# Substitutions in a nanobody against a Pseudomonas DUF6630 protein

The target is a DUF6630 domain-containing protein from Pseudomonas.

Target sequence: MNPIDPLSFQRIITAHGNVEGAAYFDAEESLVHDVFADRIVFQTNYLDYRSYEVDLAEGSVRVRKTRLDNYSRGHKAQVIDDDMDDEDWAELGSLWQRLSHDLDTQEQGPQPDLAETLADLFDCLFDEARAQALIQNIPVPTGQWDWAWTQVESALTEANQLAGFEWKEWSSYGVDAVNALAPLRQLGIEIPAPERKAIDAINRANDWERALLQYFNAQLEAHDLKLLAIGTHFDEYQAFACLPMNGLGLINALEIMGRLGIVYKY

Starting nanobody, with each chain numbered sequentially as shown: EVQLVESGGGVVQPGGSLRLSCAASGFRISRRITYWYRQAAGIERELIATISALGYLYYVDSVKGRFTISRDNSENTMYLQMNSLRAEDTGLYYCARPKHVNSPDDYWGQGTLVTVSS

This is the structural model for those sequences.
């Protein structure tokens, strides 16, 4: 049974969420959860980095449980959807109650050093030589809300790992844009244009954005790649990054992105 | 230069305790996911505990409740407190962290040997 009331959820994300994802430290579990303007991502303390993504769809609170199918270094890790069971609902209820109470009554912890955190991300995303070159050129933070994203966007674009297209163009221009990315070209991968029946089914899905990402990721899975919608927020024109599925390495990079206010969906 | 150096291994009786240390250099331990693996003779390395940059903790079921991962950011060191040790905990214990997402390998320490025997 879903423990989260839609009005309470809307209140929390309205008061405390942002497009970059506000970090909330759950001291009882020693976990960090992310509060976005349109959703909350709860982490759990499991080997597979199981998480619950909670948003509003058509006035109802929607919960998606995901996990990595293989957490161990040396094995290929893939994010998969999973079914909620009674224990999951109880766990989510506890996480939600603590988060909502704490955000109503307590402040978040100190904000990270942005330039140093960006350096950490570059070290996670790129080989040593490229990371060092990027790190040496990190400008002084300006206070602009998109400062970190601007640097990450530039770095991924230079590596030909970032495409931009409108969500609604995913099945035509989007497919071409993804196929042009370096990770796909280097491995000789070509994602086929979807059939009209699949396009219609995906575009009508309740969570059509995740459904279209799953169309790509179901095919990238065999090649140890992951496509993510990424940026400071989700918009009609969206950036999409293609990254290796390196289990703990990818998790490490995504955690640091969250500290920088970079949102992602996959 | 990234380095990880384990220490604290030794011989202990069943039911005993040990604390392993992983001294890090070349990076801040609070800024990266780090983890402990163990390897018994003739067996593949087994991930046993992690602590993420943000503080997420993981333990494999066989050590949950007995082992505690922690870190001291001022000393740039990760720890593994091992209590209620069993013979099957015998092995070489490694600390590690990932390289970049395109790397097939991690940064590894040299390992520290734990022997649980009567």
């Amino acid at each position: 049974m879903n423990p989260i009331d839609p009005l309470s959820f809307q209140r929390i994300i309205t008061a405390h969420g942002n497009v970059e994802g506000a970090a909330y430290f759950d001291a009882e579990e020693s976990l960090v959860h992310d509060v976005f303007a349109d959703r909350i991502v709860f982490q759990t303390n499991y080997l597979d980095y199981r998480s619950y993504e909670v948003d509003l769809a058509e006035g109802s609170v929607r919960v998606r449980k995901t996990r990595l199918d293989n957490y161990s270094r040396g094995h290929k890790a893939q994010v998969i959807d999973d079914d909620m069971d009674d224990e999951d609902w109880a766990e989510l209820g506890s996480l939600w109650q603590r988060l909502s109470h704490d955000l109503d009554t307590q402040e978040q912890g100190p904000q990270p050093d942005l330039a140093e955190t960006l350096a950490d991300l570059f070290d996670c995303l790129f080989d040593e030589a490229r990371a060092q070159a990027l790190i040496q050129n990190i400008p002084v933070p300006t206070g602009q809300w998109d400062w970190a994203w601007t640097q990450v966007e530039s770095a991924l674009t230079e590596a030909n790992q970032l495409a931009g297209f409108e969500w609604k163009e995913w099945s035509s221009y989007g497919v071409d844009a993804v196929n042009a990315l370096a990770p796909l070209r280097q491995l000789g991968i070509e994602i086929p244009a979807p059939e009209r029946k699949a396009i219609d089914a995906i575009n009508r899905a309740n969570d059509w954005e995740r459904a279209l990402l799953q169309y790509f990721n179901a095919q990238l899975e065999a090649h140890d790649l992951k496509l993510l919608a990424i940026g400071t927020h989700f918009d009609e024109y969206q950036a999409f990054a293609c990254l290796p599925m390196n289990g703990l390495g990818l998790i490490n990079a995504l955690e640091i992105m969250g500290r920088l206010g970079i949102v992602y969906k996959y | 230069e990234v380095q990880l150096v384990e220490s604290g291994g030794g011989v202990v009786q069943p039911g005993g305790s040990l604390r392993l240390s992983c001294a890090a250099s070349g990076f801040r331990i609070s800024r990266r996911i780090t983890y402990w693996y163990r390897q018994a003779a003739g067996i593949e390395r087994e991930l046993i505990a992690t602590i993420s940059a943000l503080g997420y903790l993981y333990y494999v079921d066989s050590v949950k409740g007995r082992f505690t991962i922690s870190r001291d950011n001022s000393e740039n060191t990760m720890y593994l407190q091992m209590n209620s040790l069993r013979a099957e905990d015998t092995g070489l214990y490694y600390c590690a962290r990932p390289k970049h997402v395109n790397s097939p390998d991690d940064y590894w320490g040299q390992g520290t040997l734990v022997t649980v025997s009567s």

Every structure, gain, loss and neutral effect described here is a computational estimate, not a measurement.

Trial 1. With R32K in CDR1, predicted binding to the target drops. The binder's arginine lies against target D120 and D123, two acidic residues on a helix, and forms salt bridges with both. Lysine keeps the positive charge, but the variant cannot be placed reliably on the target. Charge alone may not be enough, since arginine's broad guanidinium group is better suited to spanning two carboxylates.

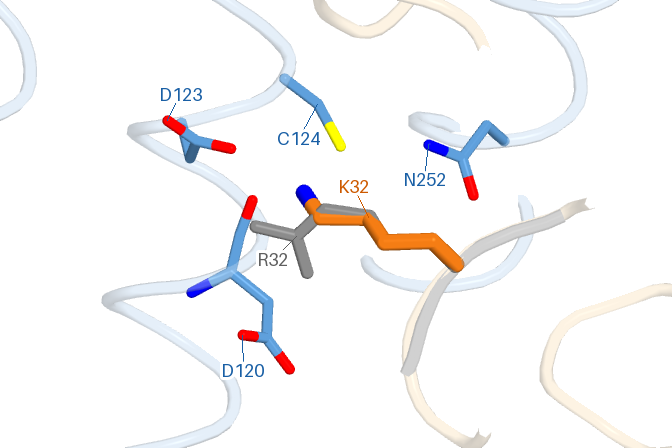
R32K is laid onto the earlier pose near target D120 and D123, with the old side chain gray, the new one orange and the target's residues blue. Here and below, any dashes link polar atoms that lie close in one sampled model; some don't hold up in repeat predictions, and the text doesn't count them.

Trial 2. After D105Q in CDR3, the binder is predicted to bind more loosely than the starting design. The aspartate has no steady contact with the target, yet replacing it with a neutral amide leaves the binding pose uncertain. The contacts do not explain this loss.

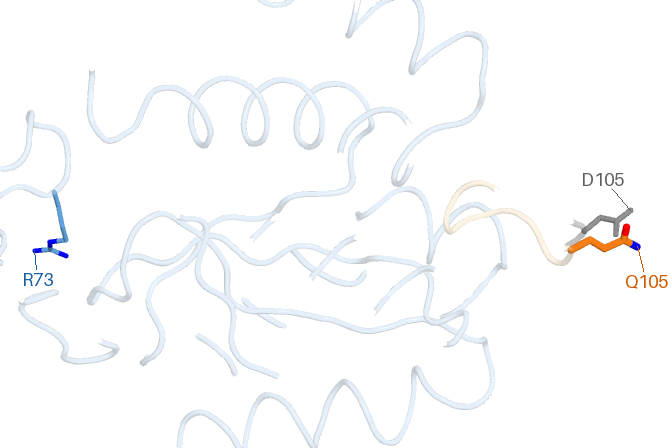
D105Q is shown with target R73.

Trial 3. When introduced into the starting design, P104E has no appreciable effect on predicted binding. Neither proline nor glutamate at this CDR3 position holds a lasting contact with the target. The binder shifts and its framework residue R71 gains a salt bridge with target E107, but this brings no net benefit, and the substitution is not kept.

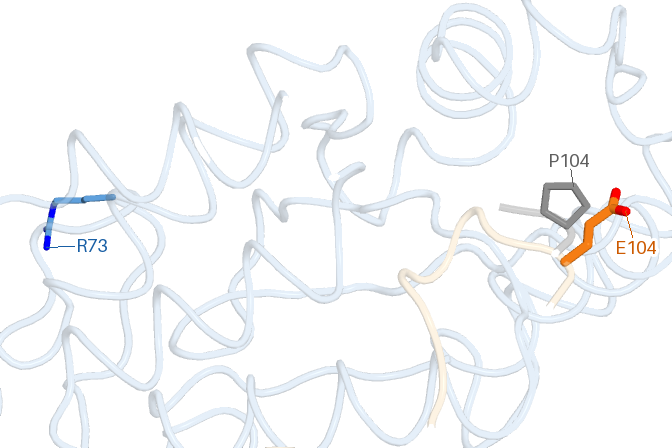
P104E is shown with target R73.

Trial 4. The thing to know about P104D is that it leaves the modelled interaction about as strong as before. The shorter acidic side chain also finds no steady partner. As the pose shifts, binder R31 comes to rest on target P112, while binder L54 loses its contact with target R259. Position 104 appears to tolerate either acid without profiting from it, and proline stays.

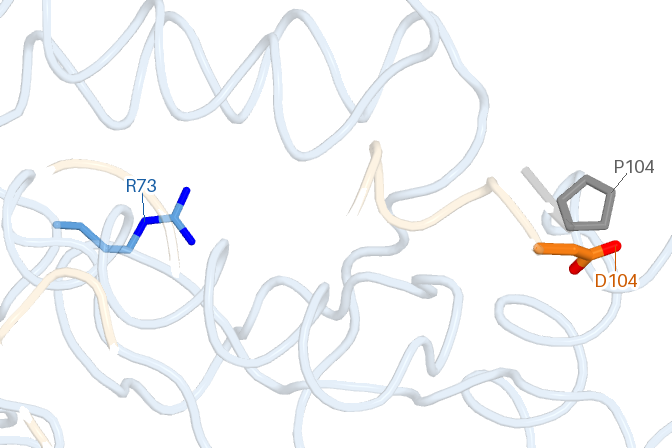
P104D is shown with target R73.

Trial 5. Given D106Y in CDR3, computed binding falls. Like its neighbor D105, this binder aspartate does not consistently touch the target, and with a bulky aromatic in its place no dependable pose emerges. An effect on the shape of the loop is possible, but the contacts offer no explanation.

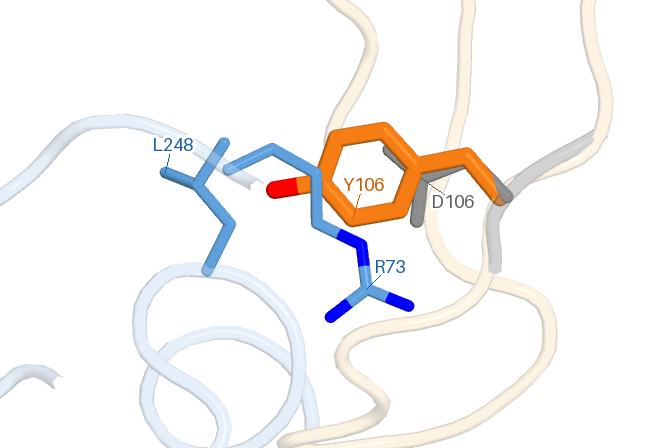
D106Y is overlaid on the earlier pose, with target R73 and L248.

Trial 6. After Y56M in CDR2, the binder is expected to bind about as well as before. The tyrosine rests against target V32, whereas the flexible methionine, in a shifted pose, only grazes target Y24 and E255. This suggests that the ring's contact with V32 contributes little. The starting sequence remains the best design so far.

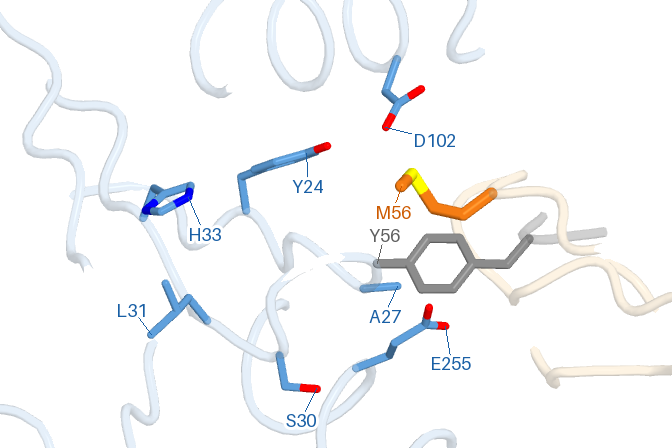
Y56M is shown among target residues including Y24, L31 and E255.

Trial 7. Introduced into CDR2, A53V greatly improves predicted binding. The alanine only brushes target N252 and E255. With valine the pose shifts, and the binder's backbone at position 53 hydrogen-bonds to E255, although binder R31 loses its packing against target E116. Because the new bond comes from the backbone, the branched side chain probably helps indirectly, perhaps by settling the loop against the target helix. This variant becomes the best design so far, and A53V is carried forward.

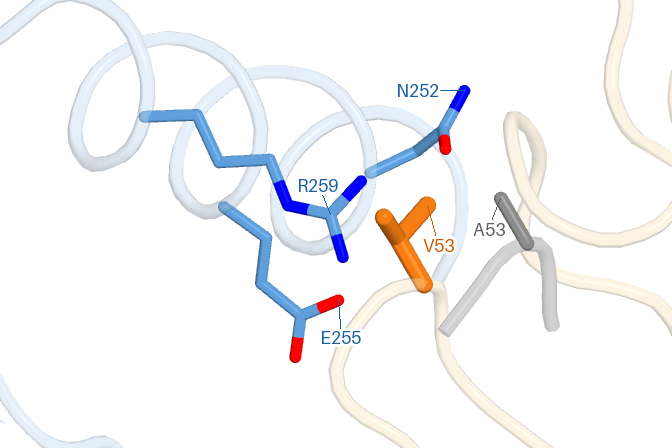
A53V is shown with target N252, E255 and R259.

Trial 8. The main point about R32F is that it sharply weakens the modelled interaction. In the best design so far, binder R32 lies against target D120 and C124 and forms salt bridges with D120 and D123. Phenylalanine retains only the contact with C124. New packing elsewhere, of binder P98 on target N252 and binder V101 on target G249, does not compensate. Together with R32K, this suggests that the acidic patch needs both the charge and the shape of arginine.

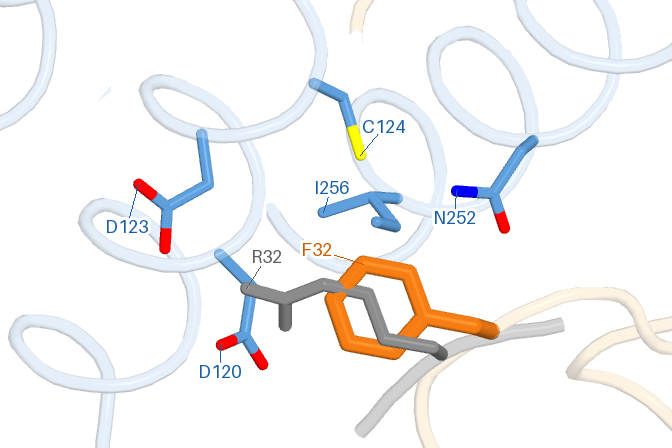
R32F is shown with target D120, D123 and C124.

Trial 9. With I33H in CDR1, expected binding drops steeply. The binder's isoleucine sits against target L248 and N252, and its backbone hydrogen-bonds to N252. The histidine variant has no trustworthy pose, so its contacts are unknown. A flat, polar ring is plausibly a poor replacement for a branched hydrocarbon beside the target's leucine.

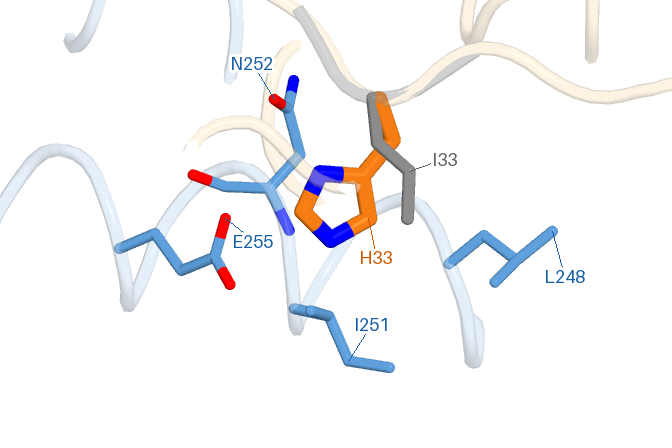
I33H is laid onto the earlier pose near target L248, I251, N252 and E255.

Trial 10. After I33F, the binder is predicted to bind far more loosely than the best design so far. Phenylalanine is hydrophobic, like the isoleucine that meets target L248 and N252, yet this variant also fails to settle into a clear position. Polarity is therefore unlikely to be the whole problem with histidine, and the size and shape of a ring may matter more.

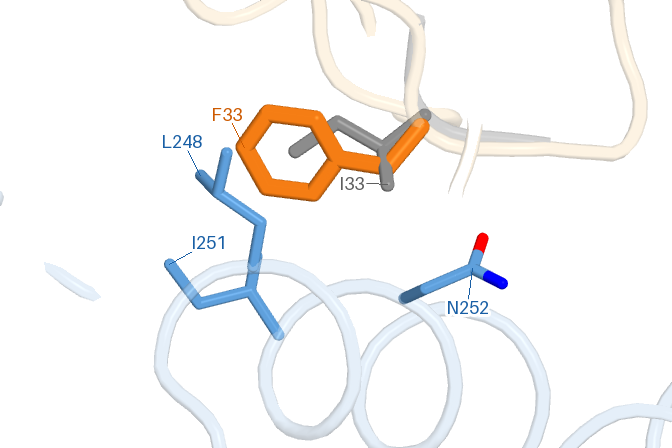
I33F is overlaid on the earlier pose beside target L248, I251 and N252.

Trial 11. When placed in CDR3, H100F severely impairs predicted binding. The binder's histidine lies against F126 and D127 in a target loop, and the phenylalanine variant yields no reliable arrangement of the complex. Histidine offers a small ring with polar nitrogens, which may suit a site that is both aromatic and acidic better than a larger, purely nonpolar ring does.

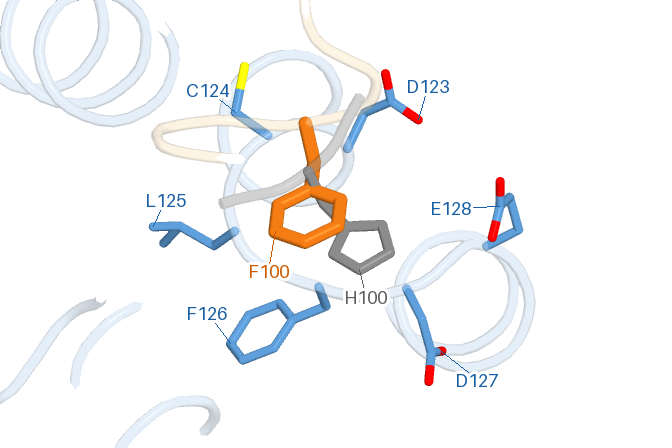
H100F is laid onto the earlier pose along target residues D123 to E128.

Trial 12. What matters about V101W is that it greatly weakens the computed interaction. This CDR3 valine fits against target L125 and P244, while its backbone hydrogen-bonds to target N246 and to the backbone of target C124. With tryptophan, the binder's placement becomes uncertain. Backbone bonds require a close approach, so a much larger side chain probably has no room here without disrupting them.

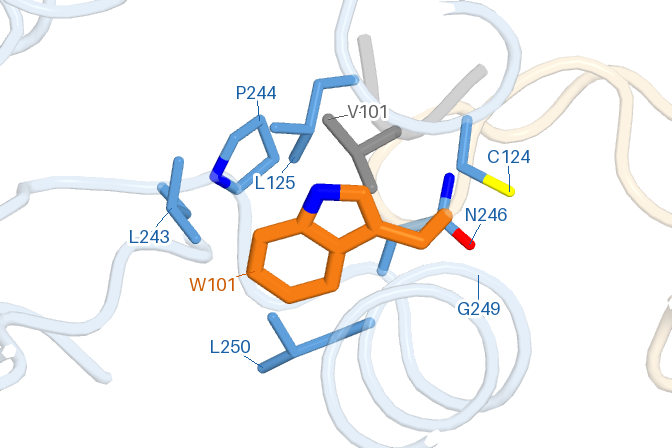
V101W is overlaid on the earlier pose among target C124, L125, P244 and N246.

Trial 13. Given S52K in CDR2, predicted binding falls sharply. The binder's serine hydrogen-bonds to target E255. Lysine could in principle pair with that glutamate, but no convincing pose is found. A long side chain may simply overshoot a partner that is already within reach of a short hydroxyl. The best design so far still carries A53V alone.

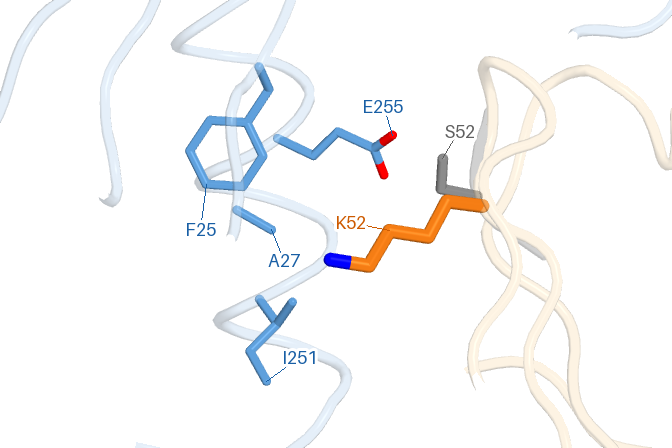
S52K is shown with target F25, A27, I251 and E255.

Trial 14. After N102W in CDR3, the binder is expected to bind much more tightly. The asparagine rests only on target P244. Tryptophan keeps that contact, extends to target Q161, P183, L225 and L243, and hydrogen-bonds to the backbone of target L125. Elsewhere, binder R31 gains a hydrogen bond to the backbone of target E116. The large indole appears to fill a mostly nonpolar site that asparagine leaves largely unused, while still offering a hydrogen-bond donor. A53V+N102W becomes the best design so far.

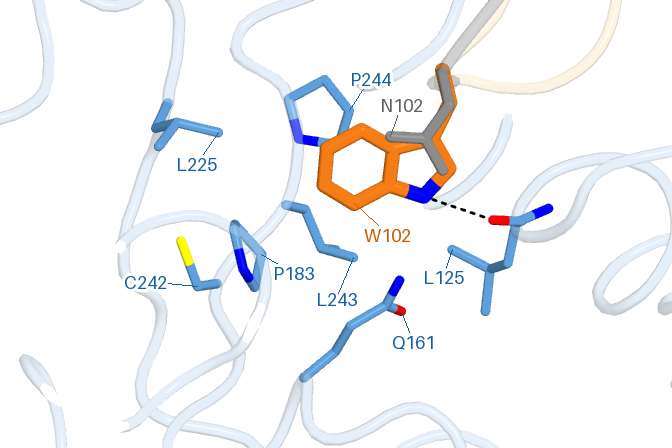
N102W is shown among target L125, Q161, P183, L225, L243 and P244.

Trial 15. Added to this design, I33Y strongly impairs modelled binding. Tyrosine preserves the isoleucine's contacts with target L248 and N252, including the backbone hydrogen bond, and also reaches target I251. The losses lie elsewhere: binder R31 gives up its bond to the backbone of target E116, binder T50 parts from target L248, and binder W102 from target L243. The ring seems to fit only by disturbing the wider interface, in keeping with the poor results for histidine and phenylalanine.

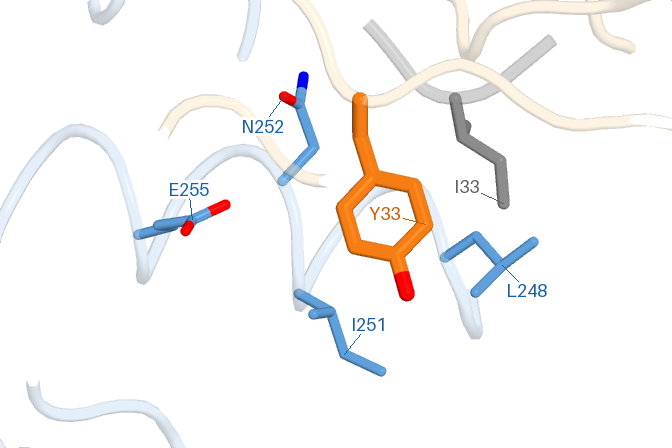
I33Y is shown with target L248, I251, N252 and E255.

Trial 16. The thing to know about Y35L is that it weakens the predicted interaction. Both tyrosine and leucine at this CDR1 position touch target L248. With leucine, binder P98 gains a contact with L248 while binder T50 loses one. The broader tyrosine may organize the packing around L248 better, though this exchange of contacts does not clearly account for the loss. Tyrosine stays.

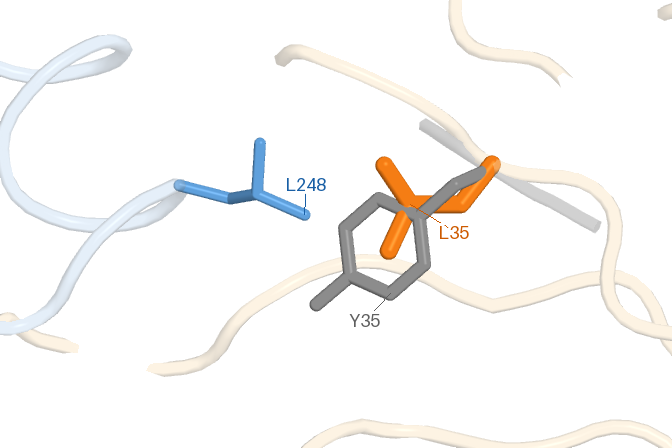
Y35L is shown with target L248.

The best design overall is A53V+N102W, which has a confidently modelled interface and is predicted to bind far better than the starting nanobody.

Final sequence: EVQLVESGGGVVQPGGSLRLSCAASGFRISRRITYWYRQAAGIERELIATISVLGYLYYVDSVKGRFTISRDNSENTMYLQMNSLRAEDTGLYYCARPKHVWSPDDYWGQGTLVTVSS

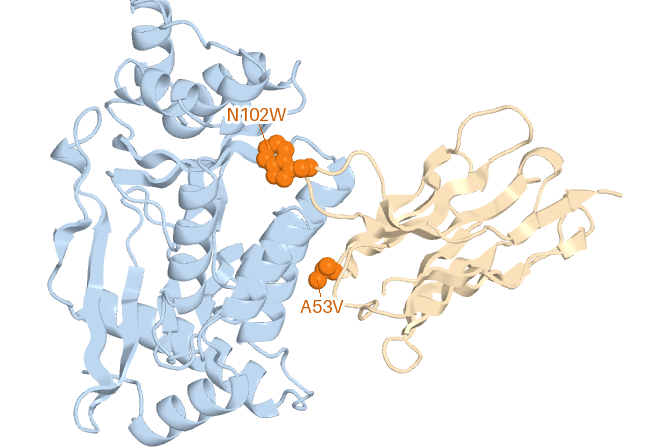
The whole final complex is shown with the target pale blue, the binder pale orange and the substituted side chains, V53 and W102, as orange spheres.

Against this target, the predictions favor a binder that meets the acidic helix with arginines. Binder R31 pairs with target E116 and D120, R32 with D120 and D123, and R97 with D123. Of these, only position 32 is varied, and neither lysine nor phenylalanine replaces it well. Around target L248, the favored surface is largely hydrophobic, made of binder I33, Y35, L47 and T50. Isoleucine is preferred at 33, where every ring tried is costly, and tyrosine is preferred to leucine at 35.

At target E255, the predictions favor short-range hydrogen bonds from CDR2, through the hydroxyl of S52 and the backbone of V53 and L54. Valine does much better than alanine at 53, and lysine is best avoided at 52 despite its complementary charge.

In CDR3, neighboring positions call for different side chains: a polar histidine at 100 beside target F126 and D127, a compact valine at 101 where the two backbones meet, and a large tryptophan at 102 reaching target P183, L225 and L243. Phenylalanine at 100 and tryptophan at 101 are strongly disfavored. Binder positions 56 and 104 tolerate the substitutions tried, whereas the predictions favor keeping the aspartates at 105 and 106, even though neither has a steady contact with the target.